Mutating a minibinder against ribosomal protein bL9

The target was large ribosomal subunit protein bL9 from Halorhodospira halophila.

Target sequence: MELILLEKVSNLGNLGDRVRVRPGYGRNYLLPYGKAKMATEENIRYFEERRAELEKAAREAEQAAQARLEQLQELTLTIKAKVGEQGKLFGSVGPADIAEAAEQAGVELARREVRMPEGPIRVAGEYDVQVSLYTDVEGTVKVVVEGDAS

Starting binder: EPPPPVETPEDRLVNRVIDRVLDVLRARGYSDNTIARAEERMVDLVTALKRKGVNFLDFSFDFIFDFLYNFIMKWLQ

Backbone model:
Amino acid sequence: MELILLEKVSNLGNLGDRVRVRPGYGRNYLLPYGKAKMATEENIRYFEERRAELEKAAREAEQAAQARLEQLQELTLTIKAKVGEQGKLFGSVGPADIAEAAEQAGVELARREVRMPEGPIRVAGEYDVQVSLYTDVEGTVKVVVEGDAS
Amino acid sequence: EPPPPVETPEDRLVNRVIDRVLDVLRARGYSDNTIARAEERMVDLVTALKRKGVNFLDFSFDFIFDFLYNFIMKWLQ
């Protein structure tokens, strides 16, 4: 299926690019998420009439995400949790806990922006946790999970 | 940016139905532009229904086909 991108999409293209993708990728992701439209004559015309607005909005969104990433990278998020033997947590620290810690430190972070491909943290220690705030605006935030004295 | 979603069994069923509808439109001689418009329209409808809580696995292939095909044929008027 042929699409026209309405925003930058990692490993696919930039705003305004015409791309060919597998139907499932377009139908289940790009179209429902508003990242692209079918490359019909009508949609191409609509995009060209709106190009300057769309490009400005995309630049503003990227700049805002970059500023947020820079704030996060200056933070060390400390999360206290009960530990047992060898620093093993009784529970775990997941994306929601990290997002909440960032908000408490004054930086907006949604749980969906936190990436933990190996699952939640289960042992006290220091971690560089991946965040993805916008297309190609990715980095890490330092998270320290400390054991509470019980 | 959220990661791309994993294709579910519901997605596979609906995608097979959409493919069949598009094949019928091609056989009827509709233009590539019209077929692309129809595809987008079906995706929009399915997306809206999923967000309202419809589970397409509750329905047969033939039921979904008749539903989408009749929707598109009326819309193409």

Every structure and binding outcome here was predicted by computer, and none was measured.

The first mutant changed the binder's P to I at position 4, D to Q at 11 and I to E at 18. The old residues touched target Y25 and Y29, N28, and R27, respectively. With these mutations, predicted affinity fell. I4 and Q11 kept their partners and E18 added a salt bridge to target R27, but binder P5 and T47 lost their packing, which may have outweighed it.

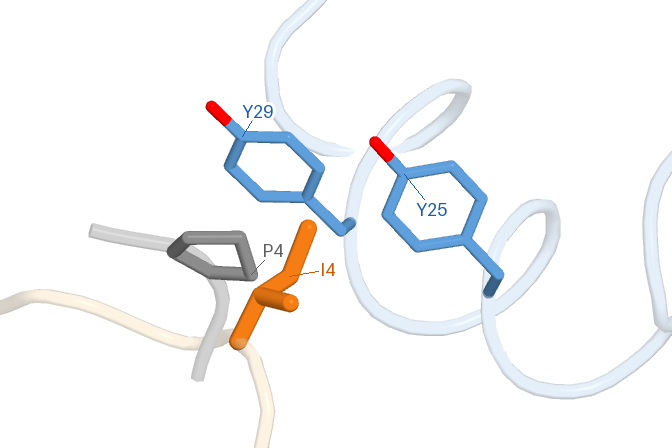
P to I at position 4 beside target Y25 and Y29, with the old side chain gray, the new one orange and target residues blue. Throughout, dashed lines are the polar contacts of just the one model drawn; some don't hold up in repeat predictions, and the text doesn't count them.

Next came E to D at position 1, N to D at 15 and A to D at 36. E1 had touched target R115, S132, Y134 and T135, N15 had hydrogen-bonded to target R27, and A36 had grazed target M38 and T40. Put simply, the modelled binder stuck about as before and was not kept. D15 formed a salt bridge with target R27 and D36 met target M38, while D1 moved to target S10 and K35, near the like-charged E7. Gains and losses may have cancelled.

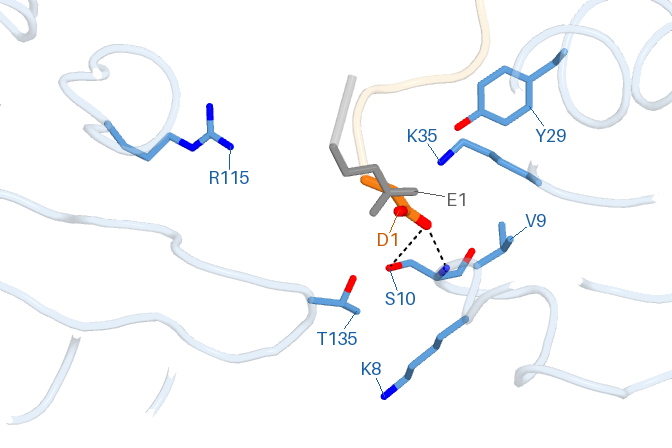
E to D at position 1, with target S10, K35, R115 and T135.

E to D at position 1 was then paired with N to D at 33, where the asparagine had hydrogen-bonded to target E42 and the backbone of E41. The predicted effect was a looser hold. D1 now paired with target R112, while D33 lost the E42 bond and put a negative charge beside target E41. Repulsion from this acidic patch was a likely cause.

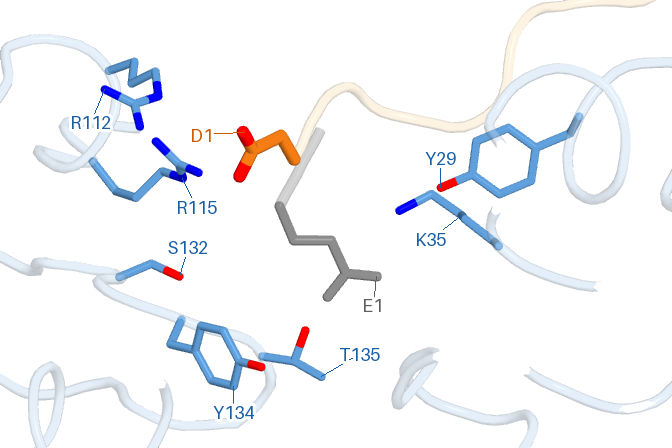
E to D at position 1, with target R112, R115, S132 and T135.

Another mutant combined P to Q at position 3, D to T at 11 and R to M at 51. P3 had brushed target Y29 and R115, D11 had rested against target N28, and R51 had hydrogen-bonded to the backbone of target P32. This set left computed affinity about as it was. T11 kept its contact, while M51, whose side chain cannot donate a hydrogen bond, let go.

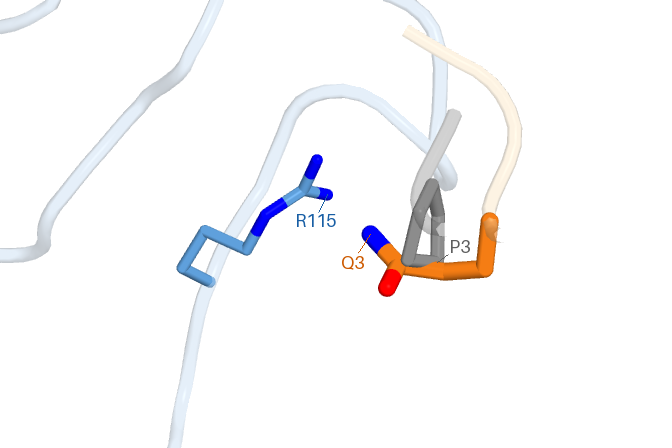
P to Q at position 3, with target R115.

P to E at position 3 came with V to L at 43. P3 lay at the interface's edge, while V43 nestled against target R27, L31 and P32. Engineered into the best design so far, still the starting one, the pair greatly loosened predicted binding. No reliable bound structure emerged, so contacts could not be read. Leucine may have been too large for the site, though E3 could also have been responsible.

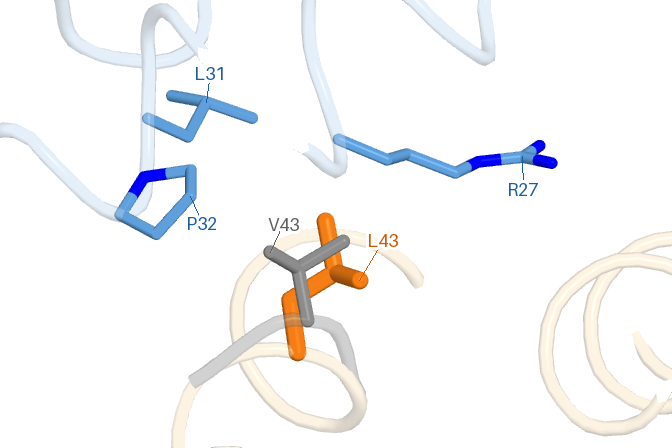
V to L at position 43, with target R27, L31 and P32.

Consider E to G at position 1 and W to L at 75. E1 had reached target R115 and the stretch around T135, while W75 had no lasting partner on the target. Predicted binding improved slightly, and both mutations were carried forward. G1 only skimmed target S10 and R115, and L75 stayed out of contact, so the contacts did not explain the gain.

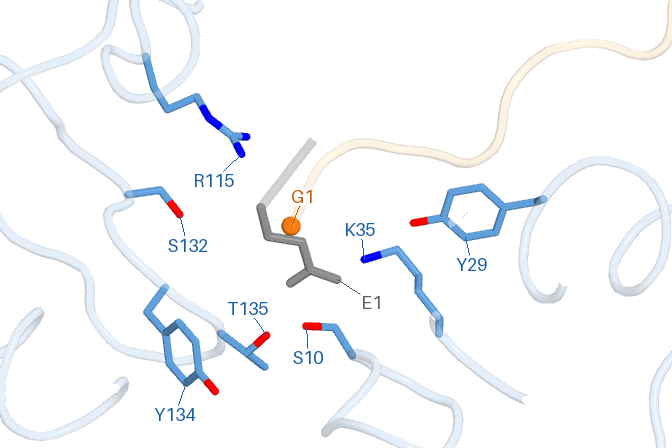
E to G at position 1, with target S10, R115, S132 and T135.

The next mutant carried A to D at position 36, near target M38 and T40, and T to I at 47, which touched target P32. With this pair, expected affinity fell. D36 leaned on target M38 and I47 stayed against P32, but binder P4 and P5 left the target's tyrosines. That shift, or a charge beside the nonpolar methionine, may have been the cost.

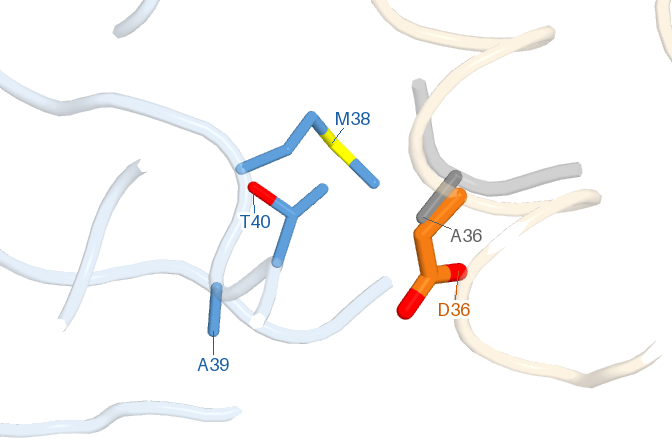
A to D at position 36, with target M38, A39 and T40.

Then came N to D at position 15, D to Y at 44 and K to R at 50. Of the old residues, only N15 had a steady contact, a backbone hydrogen bond to target R27. In short, the binder was predicted to stick more tightly, and all three were kept. D15 added a salt bridge to target R27 and a hydrogen bond to N28, Y44 lay against target L31, and R50 just reached target N28. Charge pairing and nonpolar contact plausibly helped, though no mutation was tested alone.

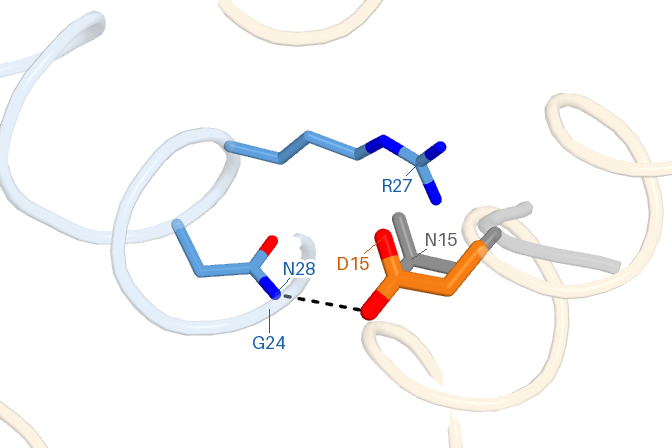
N to D at position 15, with target G24, R27 and N28.

The following changes were D to F at position 15, T to I at 47 and R to K at 51. D15 had held target R27 and N28, and the other two had contacted target P32. The computed hold was neither tighter nor looser. F15 spread over target G24, R27 and N28, perhaps making up for the lost salt bridge. I47 still touched target P32, but K51 did not.

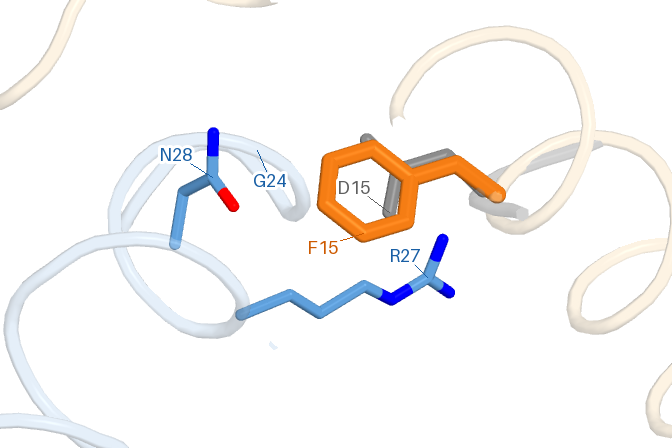
D to F at position 15, with target G24, R27 and N28.

D to T at position 11, against target N28, was joined by A to S at 38, which had no steady contact. The pair improved predicted affinity and entered the best design so far. T11 stayed against target N28, S38 found no partner, and binder R50 gained a hydrogen bond to N28. Removing the nearby negative charge may have freed that arginine, although S38 could have contributed.

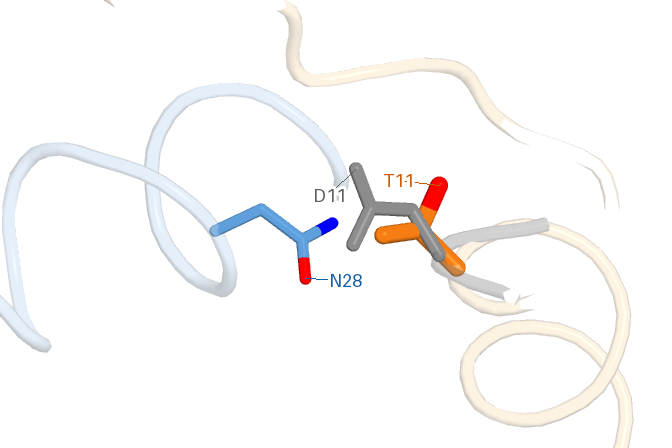
D to T at position 11, with target N28.

V to T at position 6 and R to S at 50 replaced two neighbours of target N28, one touching it and one hydrogen-bonding to it. Built into the best design so far, they roughly preserved modelled binding. Neither new residue held the target, but fresh contacts from binder P2, P4 and E39 may have compensated.

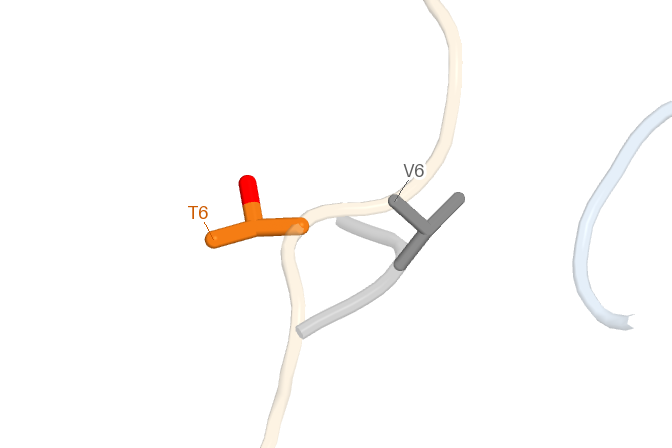
V to T at position 6, with the old binder laid onto the new pose and no target residue close enough to draw.

Take Y to V at position 44 and R to K at 51, which had contacted target L31 and P32, respectively. These tended to leave predicted binding alone. Both contacts disappeared while others formed elsewhere, suggesting that neither was essential.

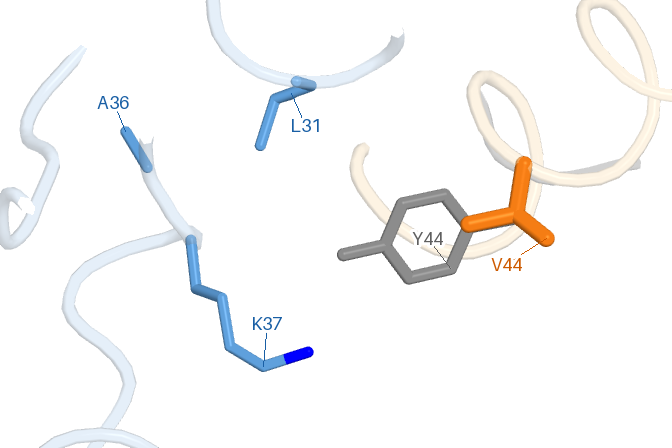
Y to V at position 44, with target L31, A36 and K37.

Another mutant had R to K at position 28, Y to N at 44 and R to K at 50. Binder R28 had no steady contact, Y44 touched target L31, and R50 bonded to target N28. When the binder carried all three, its computed affinity fell. The L31 contact and N28 bond were lost, and binder V43 slipped off target P32. Losses tolerated in separate mutants may have added up.

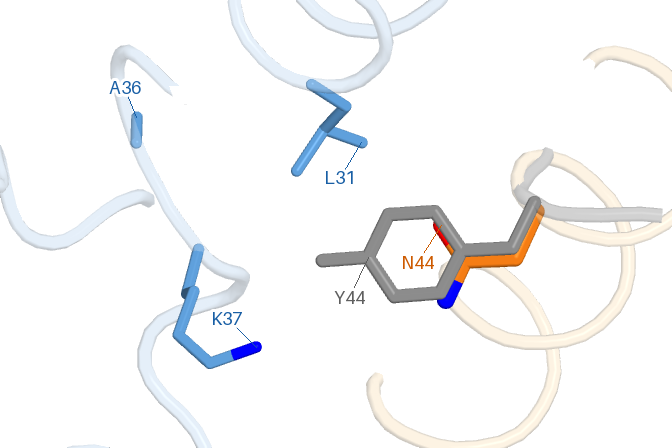
Y to N at position 44, with target L31, A36 and K37.

Next were P to M at position 3, A to L at 36 and E to V at 39. P3 had touched target Y29, A36 had grazed target M38 and T40, and E39 had met target M1 and formed a salt bridge with R27. Simply put, the binder was expected to stick much as before. M3 reached target Y25 and Y29, and L36 and V39 both settled against target M38. Nonpolar packing probably offset the missing salt bridge.

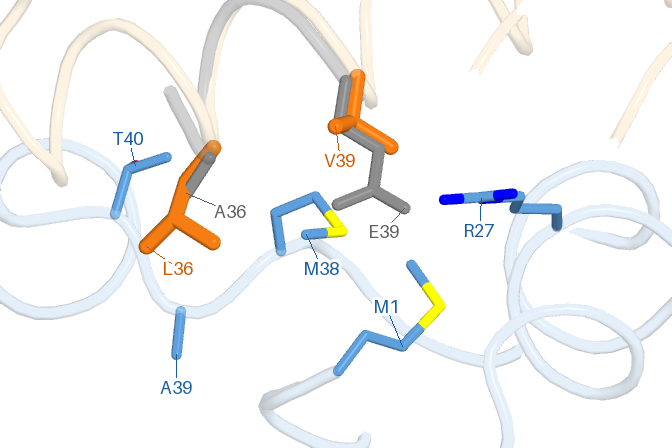
E to V at position 39 and A to L at 36, with target M1, R27, M38 and T40.

T to D at position 11 and D to F at 15 altered residues facing target N28 and, for D15, R27 as well. The predicted hold was about unchanged. D11 hydrogen-bonded to target N28 as binder R50 stopped doing so, and F15 again covered target G24, R27 and N28, apparently an even trade.

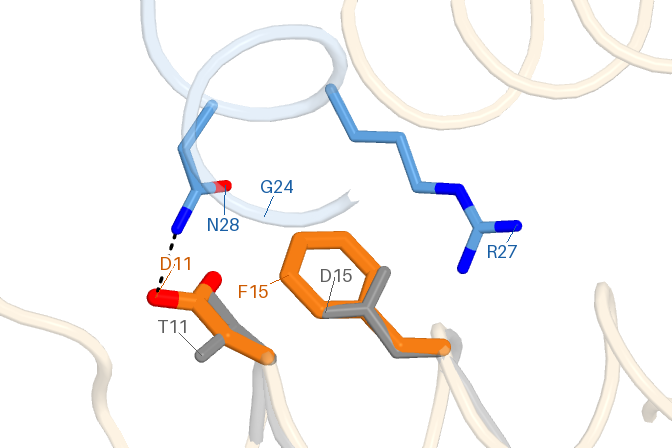
D to F at position 15 and T to D at 11, with target G24, R27 and N28 and the old binder laid onto the new pose.

T to D at position 11 was also tried with T to I at 47, replacing threonines that touched target N28 and P32. This left computed affinity essentially as it was. Both new residues kept those partners, yet binder R50 and R51 lost their hydrogen bonds and V43 left target P32. The contacts did not explain why this cost so little.

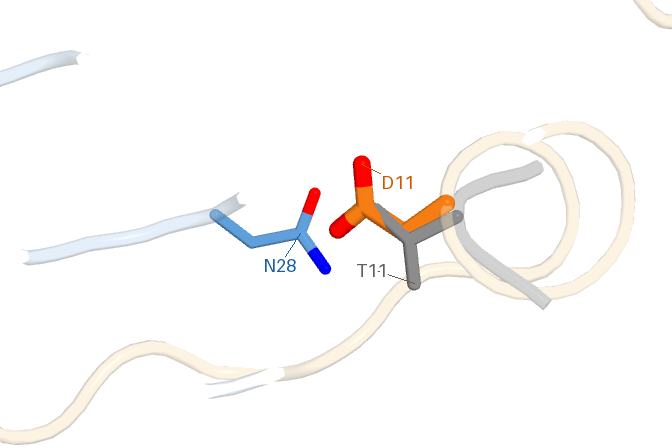
T to D at position 11, with target N28.

T to I at position 47, beside target P32, was combined with L to F at 68, which had no steady contact. Introduced into the best design so far, the pair roughly maintained predicted binding. I47 kept its partner and F68 gained none. Binder V43, Y44 and R50 lost contacts while G1, R37 and E39 gained some, perhaps in balance.

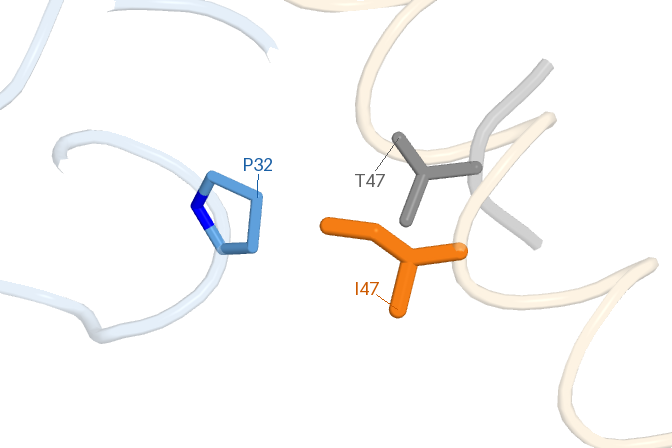
T to I at position 47, with target P32.

The best design overall carried E to G at position 1, D to T at 11, N to D at 15, A to S at 38, D to Y at 44, K to R at 50 and W to L at 75. It was predicted to bind far better than the start, with a confidently modelled interface.

Final binder: GPPPPVETPETRLVDRVIDRVLDVLRARGYSDNTIARSEERMVYLVTALRRKGVNFLDFSFDFIFDFLYNFIMKLLQ

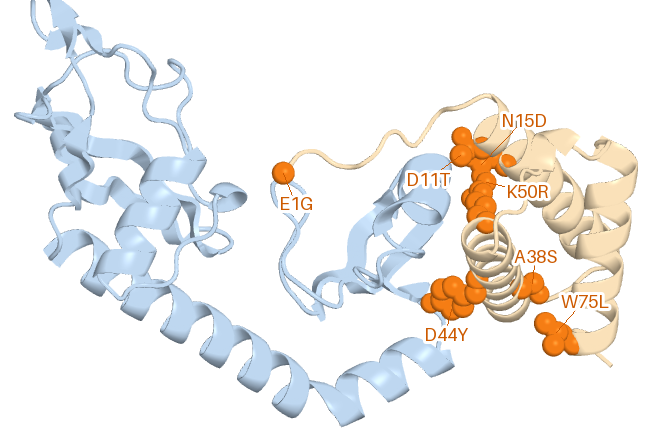
The final complex, with the target pale blue, the binder pale orange and side chains that differ from the start as orange spheres.

The predictions favored surrounding target R27 with acidic side chains at binder positions 15, 19 and 39, alongside the nonpolar I18, although mutants with nonpolar packing at 15 or 39 did about as well. Target N28 was suited by a small neutral residue at 11 together with arginine at 50. Target L31 and P32 took valine at 43, tyrosine at 44 and threonine at 47, where isoleucine brought no gain. The acidic target E41 and E42 were met by binder N33 and R37, while binder E40 hydrogen-bonded to target M38 and N43.

The binder's N-terminal tail often changed partners and looked like an unreliable anchor. With the caution that mutations always came in groups, the predictions argued against an acid at 18 or 33, a larger side chain at 43, and giving up the contacts at 44 and 50 together without others to replace them.